# Changing a helical minibinder against a MarR family regulator

The target, a MarR family transcriptional regulator: MSIAVKRAYDEPAKDDGYRVLVERLWPRGMKKEAVPLDQWAKELAPSTALRKWFGHDPARWDGFRHRYAGELDGLVEHWQPLAERSARHKVTLIYSARDEEHNSALVLRDYLQNWLRTHGPR

The starting 63-residue minibinder: DESEIFKRNIEVLEEIIEEYREALRAYENLPKDASSEERKEIRELIEFIRDEIYDVMEQIAEQ

This is the structural model for those sequences.
């Protein structure tokens, strides 16, 4: 079971496994071939209001984590297939944010890992 | 492949335009006694969404 995160601007690797873009917008300036993807899951991106509220402010990070997890609670049909895939194959969540320590992909990774611990493989 | 990115960008633009309309309706529906802070929050959201519309339009124009 493995879920990784990677910036869209970093070099693709074969060890990335199943590559999922978890942003609403395509990475600016990147051609299609530079960002190979198995899935573009724009539905999993945080809401516009939440992104505006967060504003990339590290002081709001704990609040962002809670609010975004709350949004994911309503998106089960979109993320559950990814969680189940990650139990058997590596999944890499691709994100565009510059801040590698405070971004939505980290929250989504932790959310999926937590769900698997409590609802695990059948 | 390239046409799929264009198609997805058009879909995103349509979604963001609807979010813009929703924010405008929320502003219109503010109670008369809504605080200046409440009005400011919705106004800033409207501006944020408008900026995102421009970003998506710029990406589409680059294709």
């Amino acid at each position: 079971m493995s879920i990784a995160v990677k910036r869209a601007y970093d070099e693709p690797a074969k060890d990335d496994g199943y590559r999922v873009l978890v942003e609403r917008l395509w990475p600016r300036g990147m051609k299609k071939e530079a960002v190979p993807l198995d899935q573009w899951a724009k539905e999993l991106a945080p809401s516009t209001a939440l992104r505006k509220w967060f504003g990339h402010d590290p002081a709001r990070w704990d609040g962002f984590r809670h609010r975004y997890a709350g949004e994911l609670d309503g998106l089960v049909e979109h993320w559950q297939p990814l969680a189940e895939r990650s139990a058997r194959h590596k999944v890499t969540l691709i994100y565009s944010a510059r801040d590698e320590e405070h971004n939505s992909a980290l929250v989504l990774r932790d959310y999926l890992q937590n769900w698997l611990r409590t609802h695990g493989p059948r | 492949d390239e046409s799929e990115i264009f198609k997805r960008n058009i879909e995103v633009l349509e979604e963001i335009i609807e979010e813009y309309r929703e924010a405008l309706r929320a502003y219109e529906n503010l109670p008369k006694d809504a605080s200046s802070e409440e009005r400011k929050e919705i106004r800033e959201l409207i501006e944020f969404i408008r900026d995102e519309i421009y970003d998506v339009m710029e990406q589409i124009a680059e294709q």

The site on the target comprised a loop running from Arg24 to Lys31, the adjoining Lys32 and Glu33, a patch around Trp40, Lys42 and Glu43, and a helical stretch bearing Thr48, Ala49, Arg51 and Lys52. The binder laid two helices across this largely basic surface. Every structure and outcome here reflects a computed view of the interface, not a laboratory measurement.

## Variant 1: N9S, E15Q, E19R

The N9S, E15Q, E19R variant was predicted to bind far more weakly than the starting design, the first incumbent. Binder Glu15 and Glu19 had formed salt bridges with target Lys42 and Arg24, while Asn9 only grazed target Trp40. No reliable pose emerged. Losing both acids and adding a positive charge plausibly spoiled the match with this basic patch.

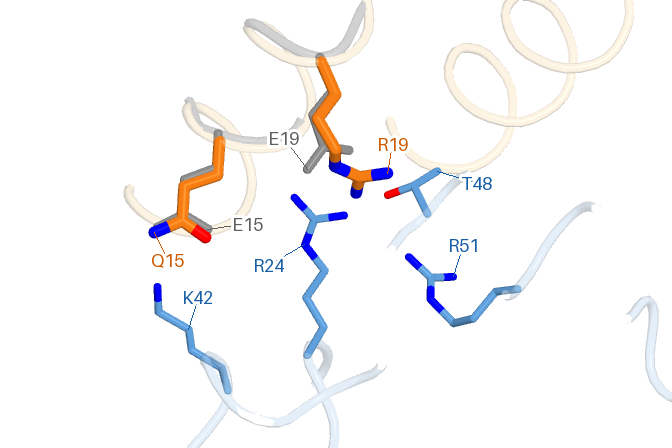
E19R and E15Q laid onto the earlier pose, with old side chains gray, new ones orange, and target Arg24, Lys42, Thr48 and Arg51 blue. Dashes in these pictures mark polar contacts in a single prediction; the text follows the consensus of the predictions, so the two can differ.

## Variant 2: N9L, E15F, I16W

Carrying N9L, E15F and I16W, the binder was expected to be far weaker than the incumbent. It could not be placed with confidence. Binder Phe15 could not replace the salt bridge to target Lys42, and tryptophan may have been too bulky where Ile16 had rested against target Arg24.

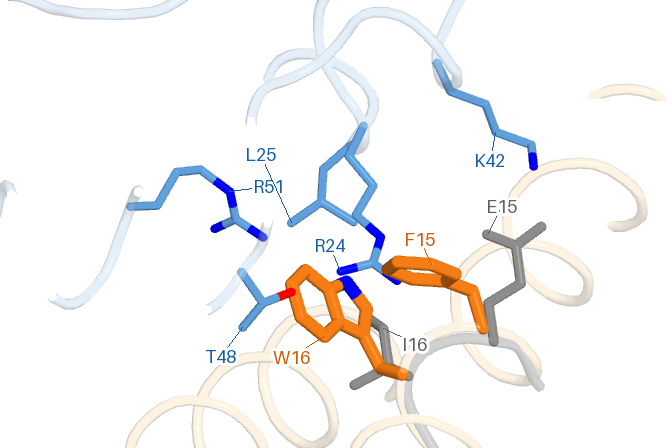
E15F and I16W laid onto the earlier pose, with target Arg24, Leu25, Lys42, Thr48 and Arg51.

## Variant 3: V12F, E15Y, V56F

With V12F, E15Y and V56F, predicted binding fell far below the incumbent's. Binder Val12 had fitted against target Arg24, Leu25 and Lys42, and Val56 against target Leu25. The new pose was uncertain, so crowding by the rings and loss of the binder's Glu15 charge both remained possible causes.

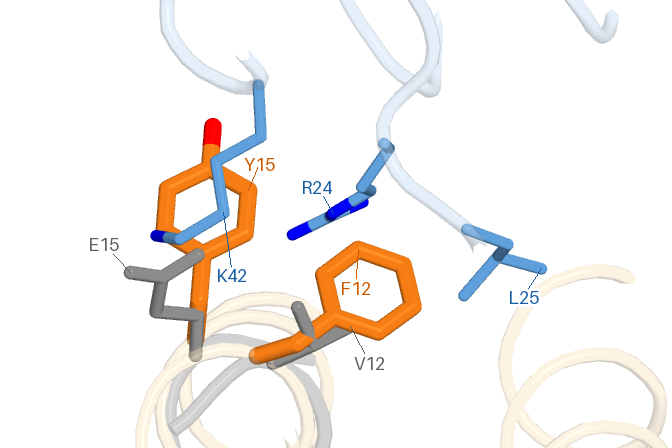
V12F and E15Y laid onto the earlier pose, with target Arg24, Leu25 and Lys42.

## Variant 4: E19R, E44K, F48N

The E19R, E44K, F48N variant was modelled as a much weaker binder than the incumbent, with no dependable pose. The acids that had paired with target Arg24 and Lys52 both became bases, inviting repulsion. The binder also gave up the ring lying against target Thr48, Arg51 and Lys52.

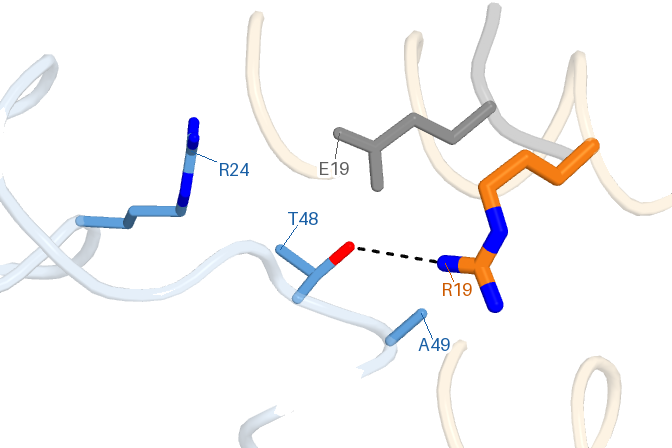
E19R with target Arg24, Thr48 and Ala49.

## Variant 5: F48Y

With F48Y, the binder was expected to bind about as well as the incumbent, which stayed. Tyrosine covered target Thr48, Arg51 and Lys52 just as phenylalanine had, suggesting that the ring did the work and the hydroxyl added little.

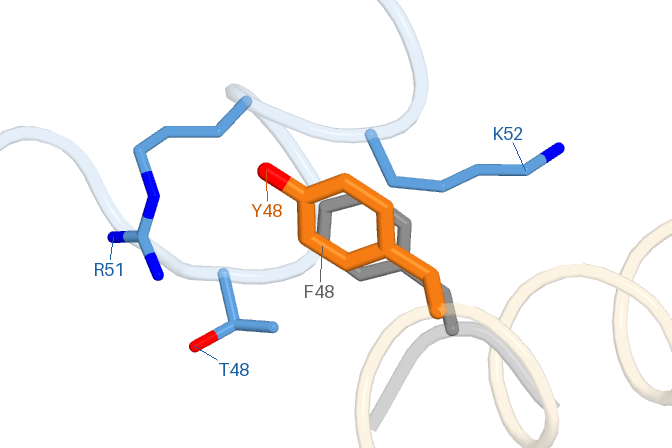
F48Y with target Thr48, Arg51 and Lys52.

## Variant 6: E44R

E44R weakened predicted binding relative to the incumbent. Binder Glu44 had made a salt bridge with target Lys52, whereas arginine hardly touched it. Replacing an attraction with a like charge probably explained the loss, even though binder Arg8 no longer held its charge close to target Lys42.

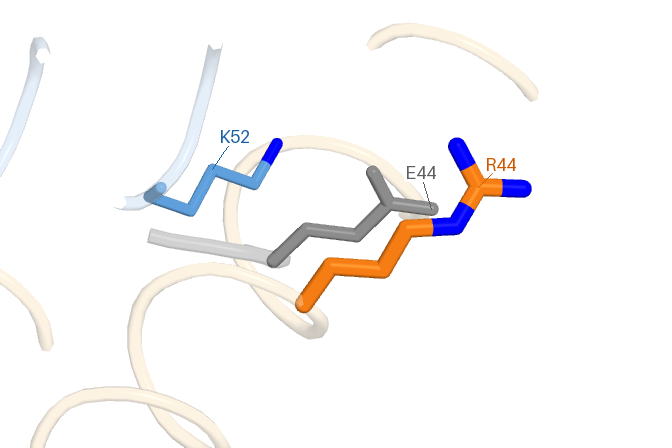
E44R with target Lys52.

## Variant 7: E44Q

The E44Q variant was essentially level with the incumbent in computed binding and was not kept. A hydrogen bond to target Lys52 replaced the salt bridge. Taken with E44R, this suggested that a neutral polar partner served that lysine adequately and a positive one did not. The backbone of binder Asp1 also gained a hydrogen bond to target Lys32.

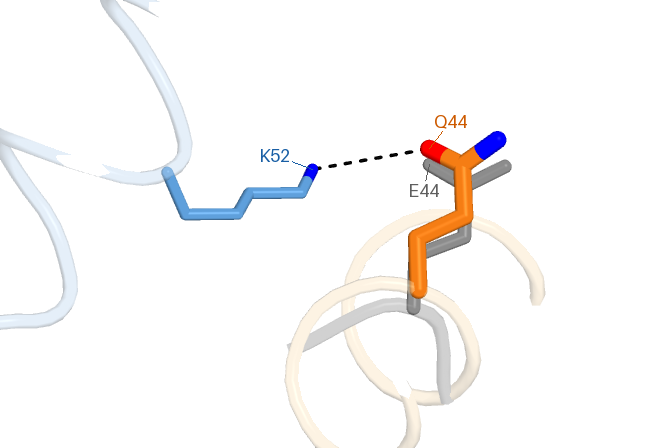
E44Q with target Lys52.

## Variant 8: Q59W

Carrying Q59W, the binder was predicted to be weaker than the incumbent. Binder Gln59 had only brushed target Leu25, Trp26 and Arg28, and tryptophan settled against the latter two. However, binder Ile16 lost its packing against target Arg24, so accommodating the large ring may have disturbed the fit elsewhere.

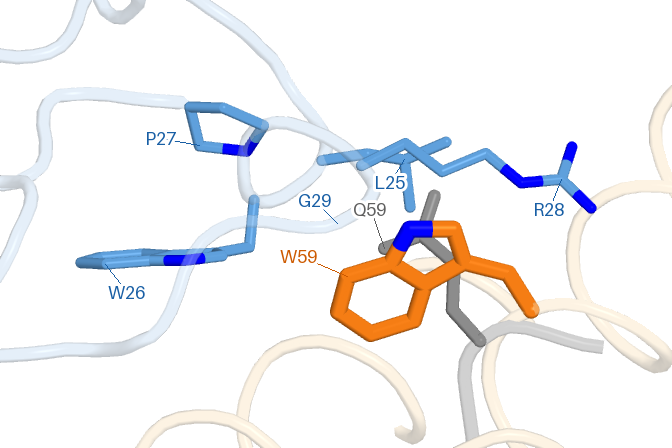
Q59W with the target loop from Leu25 to Gly29.

## Variant 9: D1S, E19T, E44Y

Together, D1S, E19T and E44Y greatly weakened modelled binding relative to the incumbent, leaving no trustworthy pose. Binder Asp1 had scarcely reached target Lys32, so the other changes seemed likelier causes. Short, neutral threonine could not reproduce the Glu19 salt bridge to target Arg24, and tyrosine removed the charge facing target Lys52.

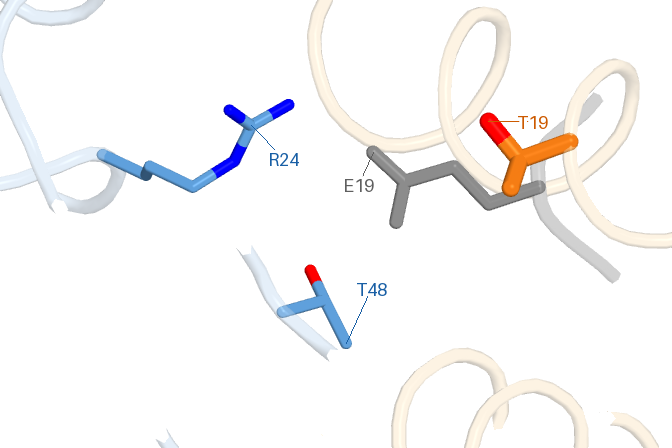
E19T with target Arg24 and Thr48.

## Variant 10: D1Y

The D1Y variant was a weaker predicted binder than the incumbent. Aspartate had grazed target Lys32, and tyrosine found no consistent partner. Binder Val12 also stopped packing against target Arg24, but these small differences did not clearly explain the result.

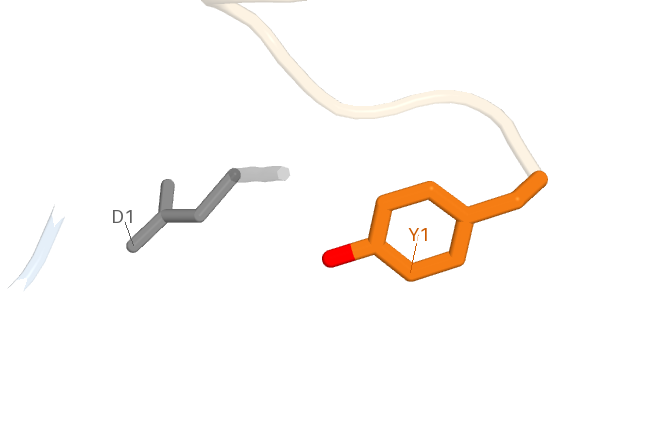
D1Y, with the old binder laid onto the new pose and no target residue near enough to draw.

## Variant 11: I5F

Carrying I5F, the binder was expected to be far stronger than the incumbent, and it took that place. Binder Ile5 had lain against target Trp26 and Lys32. Phenylalanine kept both and reached target Trp40, so the larger ring probably filled this aromatic patch better.

Along the binder's first helix, Arg8 gained a salt bridge to target Glu43, Asn9 packed against target Trp40, and Glu11 paired with target Lys42. Binder Val12 and Ile16 lost packing against target Arg24, as did Val56 against target Leu25, which suggested that the interface had resettled.

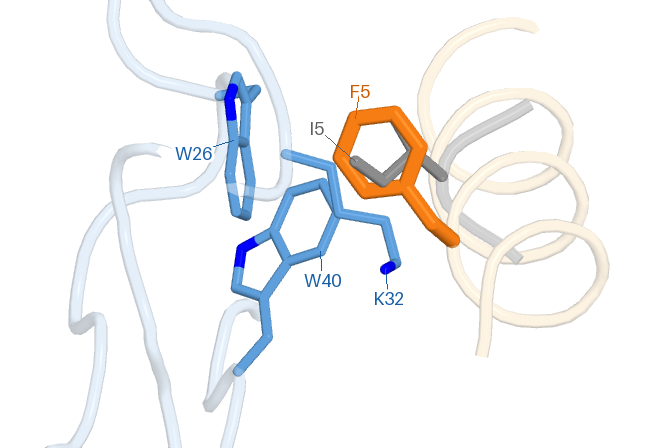
I5F with target Trp26, Lys32 and Trp40.

## Variant 12: R8Y, F48D, E58Y

Adding R8Y, F48D and E58Y sharply weakened predicted binding relative to the I5F incumbent. Binder Tyr8 still lay against target Trp40 but lacked arginine's hydrogen bond to that backbone and its salt bridge to target Glu43. Binder Asp48 traded broad packing for a salt bridge to target Lys52, and Tyr58 made no lasting contact. Losing the ring at 48 may have mattered, though no change was isolated.

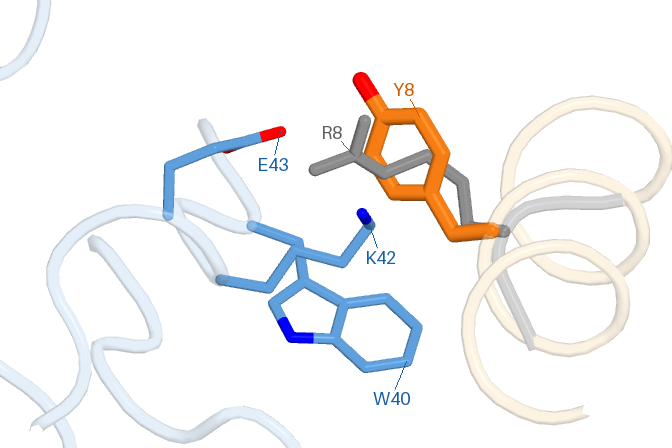
R8Y with target Trp40, Lys42 and Glu43.

## Variant 13: D55H

The D55H variant was predicted to bind more strongly than the incumbent and replaced it, retaining I5F. Binder Asp55 had formed a salt bridge with target Arg28. Histidine instead packed against target Leu25 and Arg28 and hydrogen-bonded to Arg28 and the Trp26 backbone. This closer fit to the loop apparently outweighed the charge pair.

Elsewhere, binder Glu2 and Gln59 gained packing against target Lys32 and Arg28, respectively. Binder Phe5 eased off target Trp40, and Gln59 lost a hydrogen bond to the target's Met30 backbone.

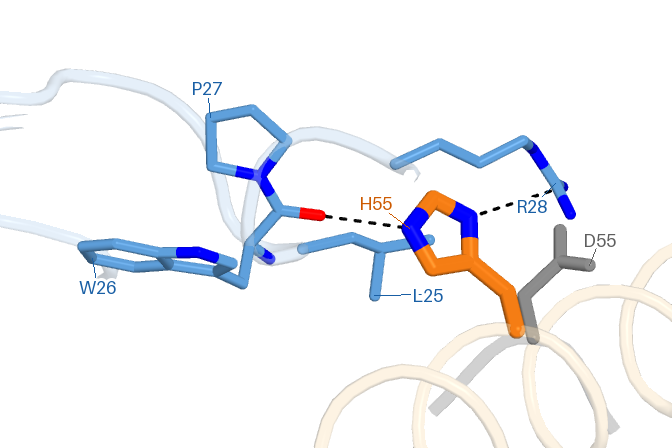
D55H with target Leu25, Trp26, Pro27 and Arg28.

## Variant 14: E62L

With E62L, the binder was expected to bind much like the incumbent, which remained. A backbone hydrogen bond from binder Glu62 to target Lys31 gave way to leucine packing against target Gly29, Met30 and Lys31. Binder Val12 gained target Trp40 while Glu2 lost its packing against target Lys32, and the exchanges seemed to cancel.

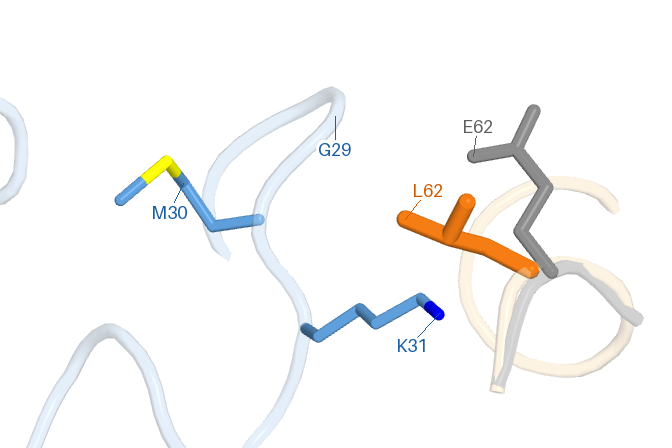
E62L with target Gly29, Met30 and Lys31.

## Variant 15: E11Q, I16L, L45M

E11Q, I16L and L45M improved computed binding over the incumbent, and all three were carried forward. Binder Leu16 packed against target Arg24, which isoleucine had by then only skimmed. Binder Met45 kept leucine's contact with target Lys52 and added Ala49, although binder Ile49 left target Thr48. Position 11 stayed marginal to target Lys42. Better-shaped nonpolar side chains were a plausible explanation, but the credit belonged to the set.

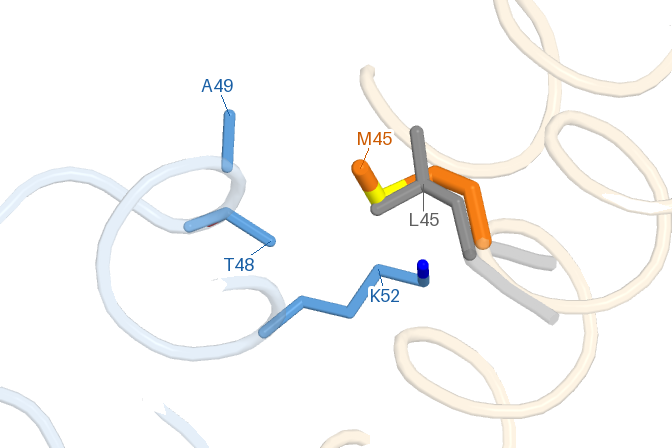
L45M with target Thr48, Ala49 and Lys52.

## Variant 16: V56T

The V56T variant was about equal to the new incumbent in predicted binding and was set aside. Valine and the similarly sized threonine both made only glancing contact with target Leu25, which probably made the added polarity harmless. Binder Gln11 gained packing against target Lys42 without evident benefit.

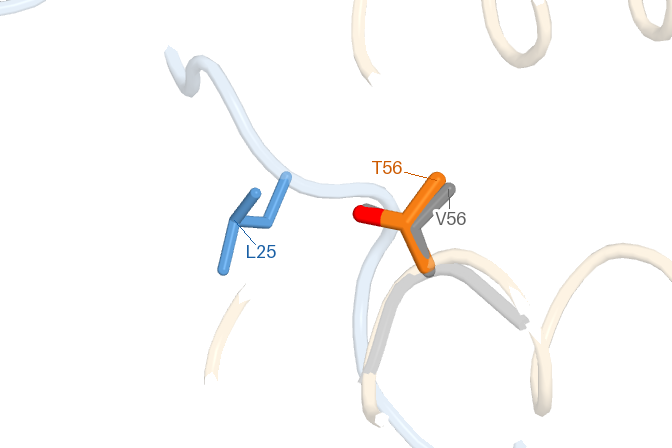
V56T with target Leu25.

## Variant 17: L24V

Carrying L24V, the binder was modelled as comparable to the incumbent, which stayed. Neither side chain at binder position 24 steadily touched the target, consistent with a position outside the interface. Binder Gln11 again came to rest against target Lys42.

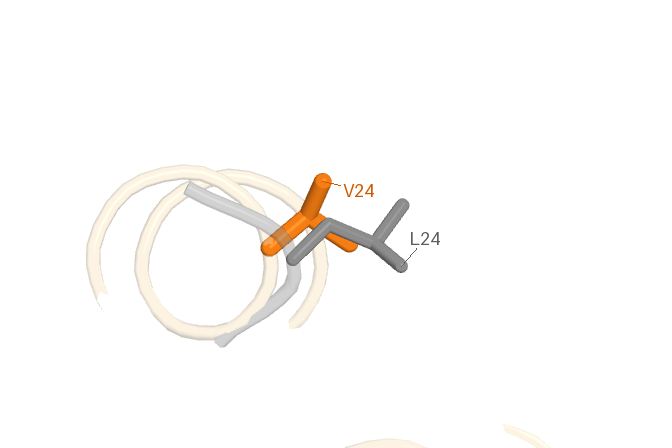
L24V, with no target residue near enough to draw.

## Variant 18: R8Q

R8Q left predicted binding roughly unchanged from the incumbent's and was not adopted. Glutamine kept the packing against target Trp40 but lost the backbone hydrogen bond, the Glu43 salt bridge and the Lys42 contact. Binder Glu15 also lost its bridge to target Lys42. Relief of repulsion between binder Arg8 and that lysine may have compensated.

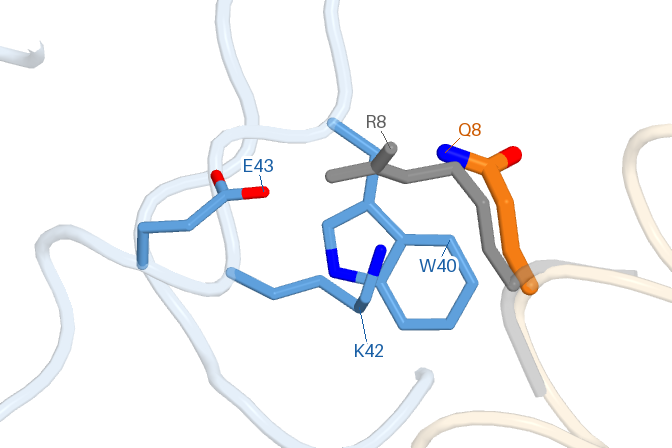
R8Q with target Trp40, Lys42 and Glu43.

## Variant 19: E62L

The E62L variant, now made on the incumbent carrying E11Q, I16L and L45M, showed no real difference in predicted binding and was not kept. Binder Glu62 had only brushed target Gly29 and Lys31, whereas leucine packed against both and Met30. Extra contact at this edge apparently counted for little.

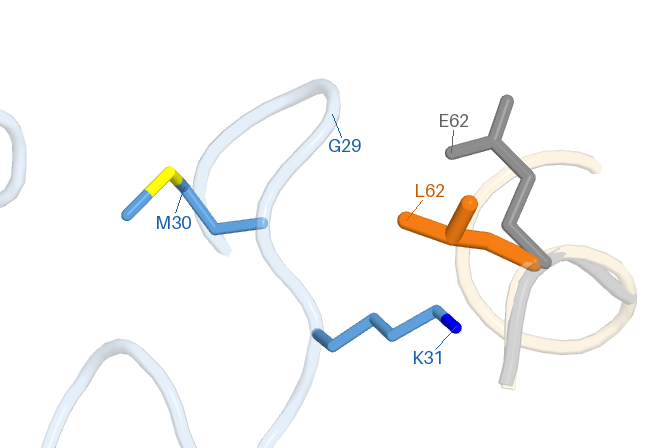
E62L with target Gly29, Met30 and Lys31.

## The final design: I5F, E11Q, I16L, L45M, D55H

The best design was variant 15, with a confidently modelled interface and far stronger predicted binding than the start.

Its sequence: DESEFFKRNIQVLEELIEEYREALRAYENLPKDASSEERKEIREMIEFIRDEIYHVMEQIAEQ

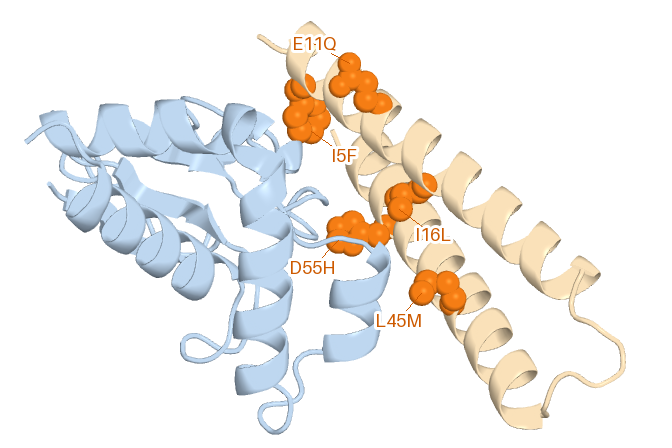
The whole final complex, with the target pale blue, the binder pale orange, and side chains that differ from the start as orange spheres.

## What this target wants from a binder

The predictions favored phenylalanine at binder position 5, against target Trp26, Lys32 and Trp40, and histidine at 55, packing and hydrogen-bonding along the target loop from Leu25 to Arg28. Each helped as a single change. Leucine at 16 and methionine at 45 were favored as a set with glutamine at 11. At 48, either phenylalanine or tyrosine served against target Thr48, Arg51 and Lys52.

Around that packing, the favored design met the target's bases with acids: binder Glu15 with Arg24 and Lys42, Glu19 with Arg24, Glu44 with Lys52, and Glu52 with Arg51. Every variant that replaced Glu15 or Glu19 fared far worse, though always alongside other changes. Glutamine was tolerated at binder positions 44 and 8, and the conservative changes at 24 and 56 made little difference, as did leucine at 62.

The predictions argued against a positive charge at binder position 44, tryptophan at 59 and tyrosine at 1. Less specifically, they disfavored combinations that put arginine at 19, removed the ring at 48, or brought large aromatics into 12, 15, 16 and 56.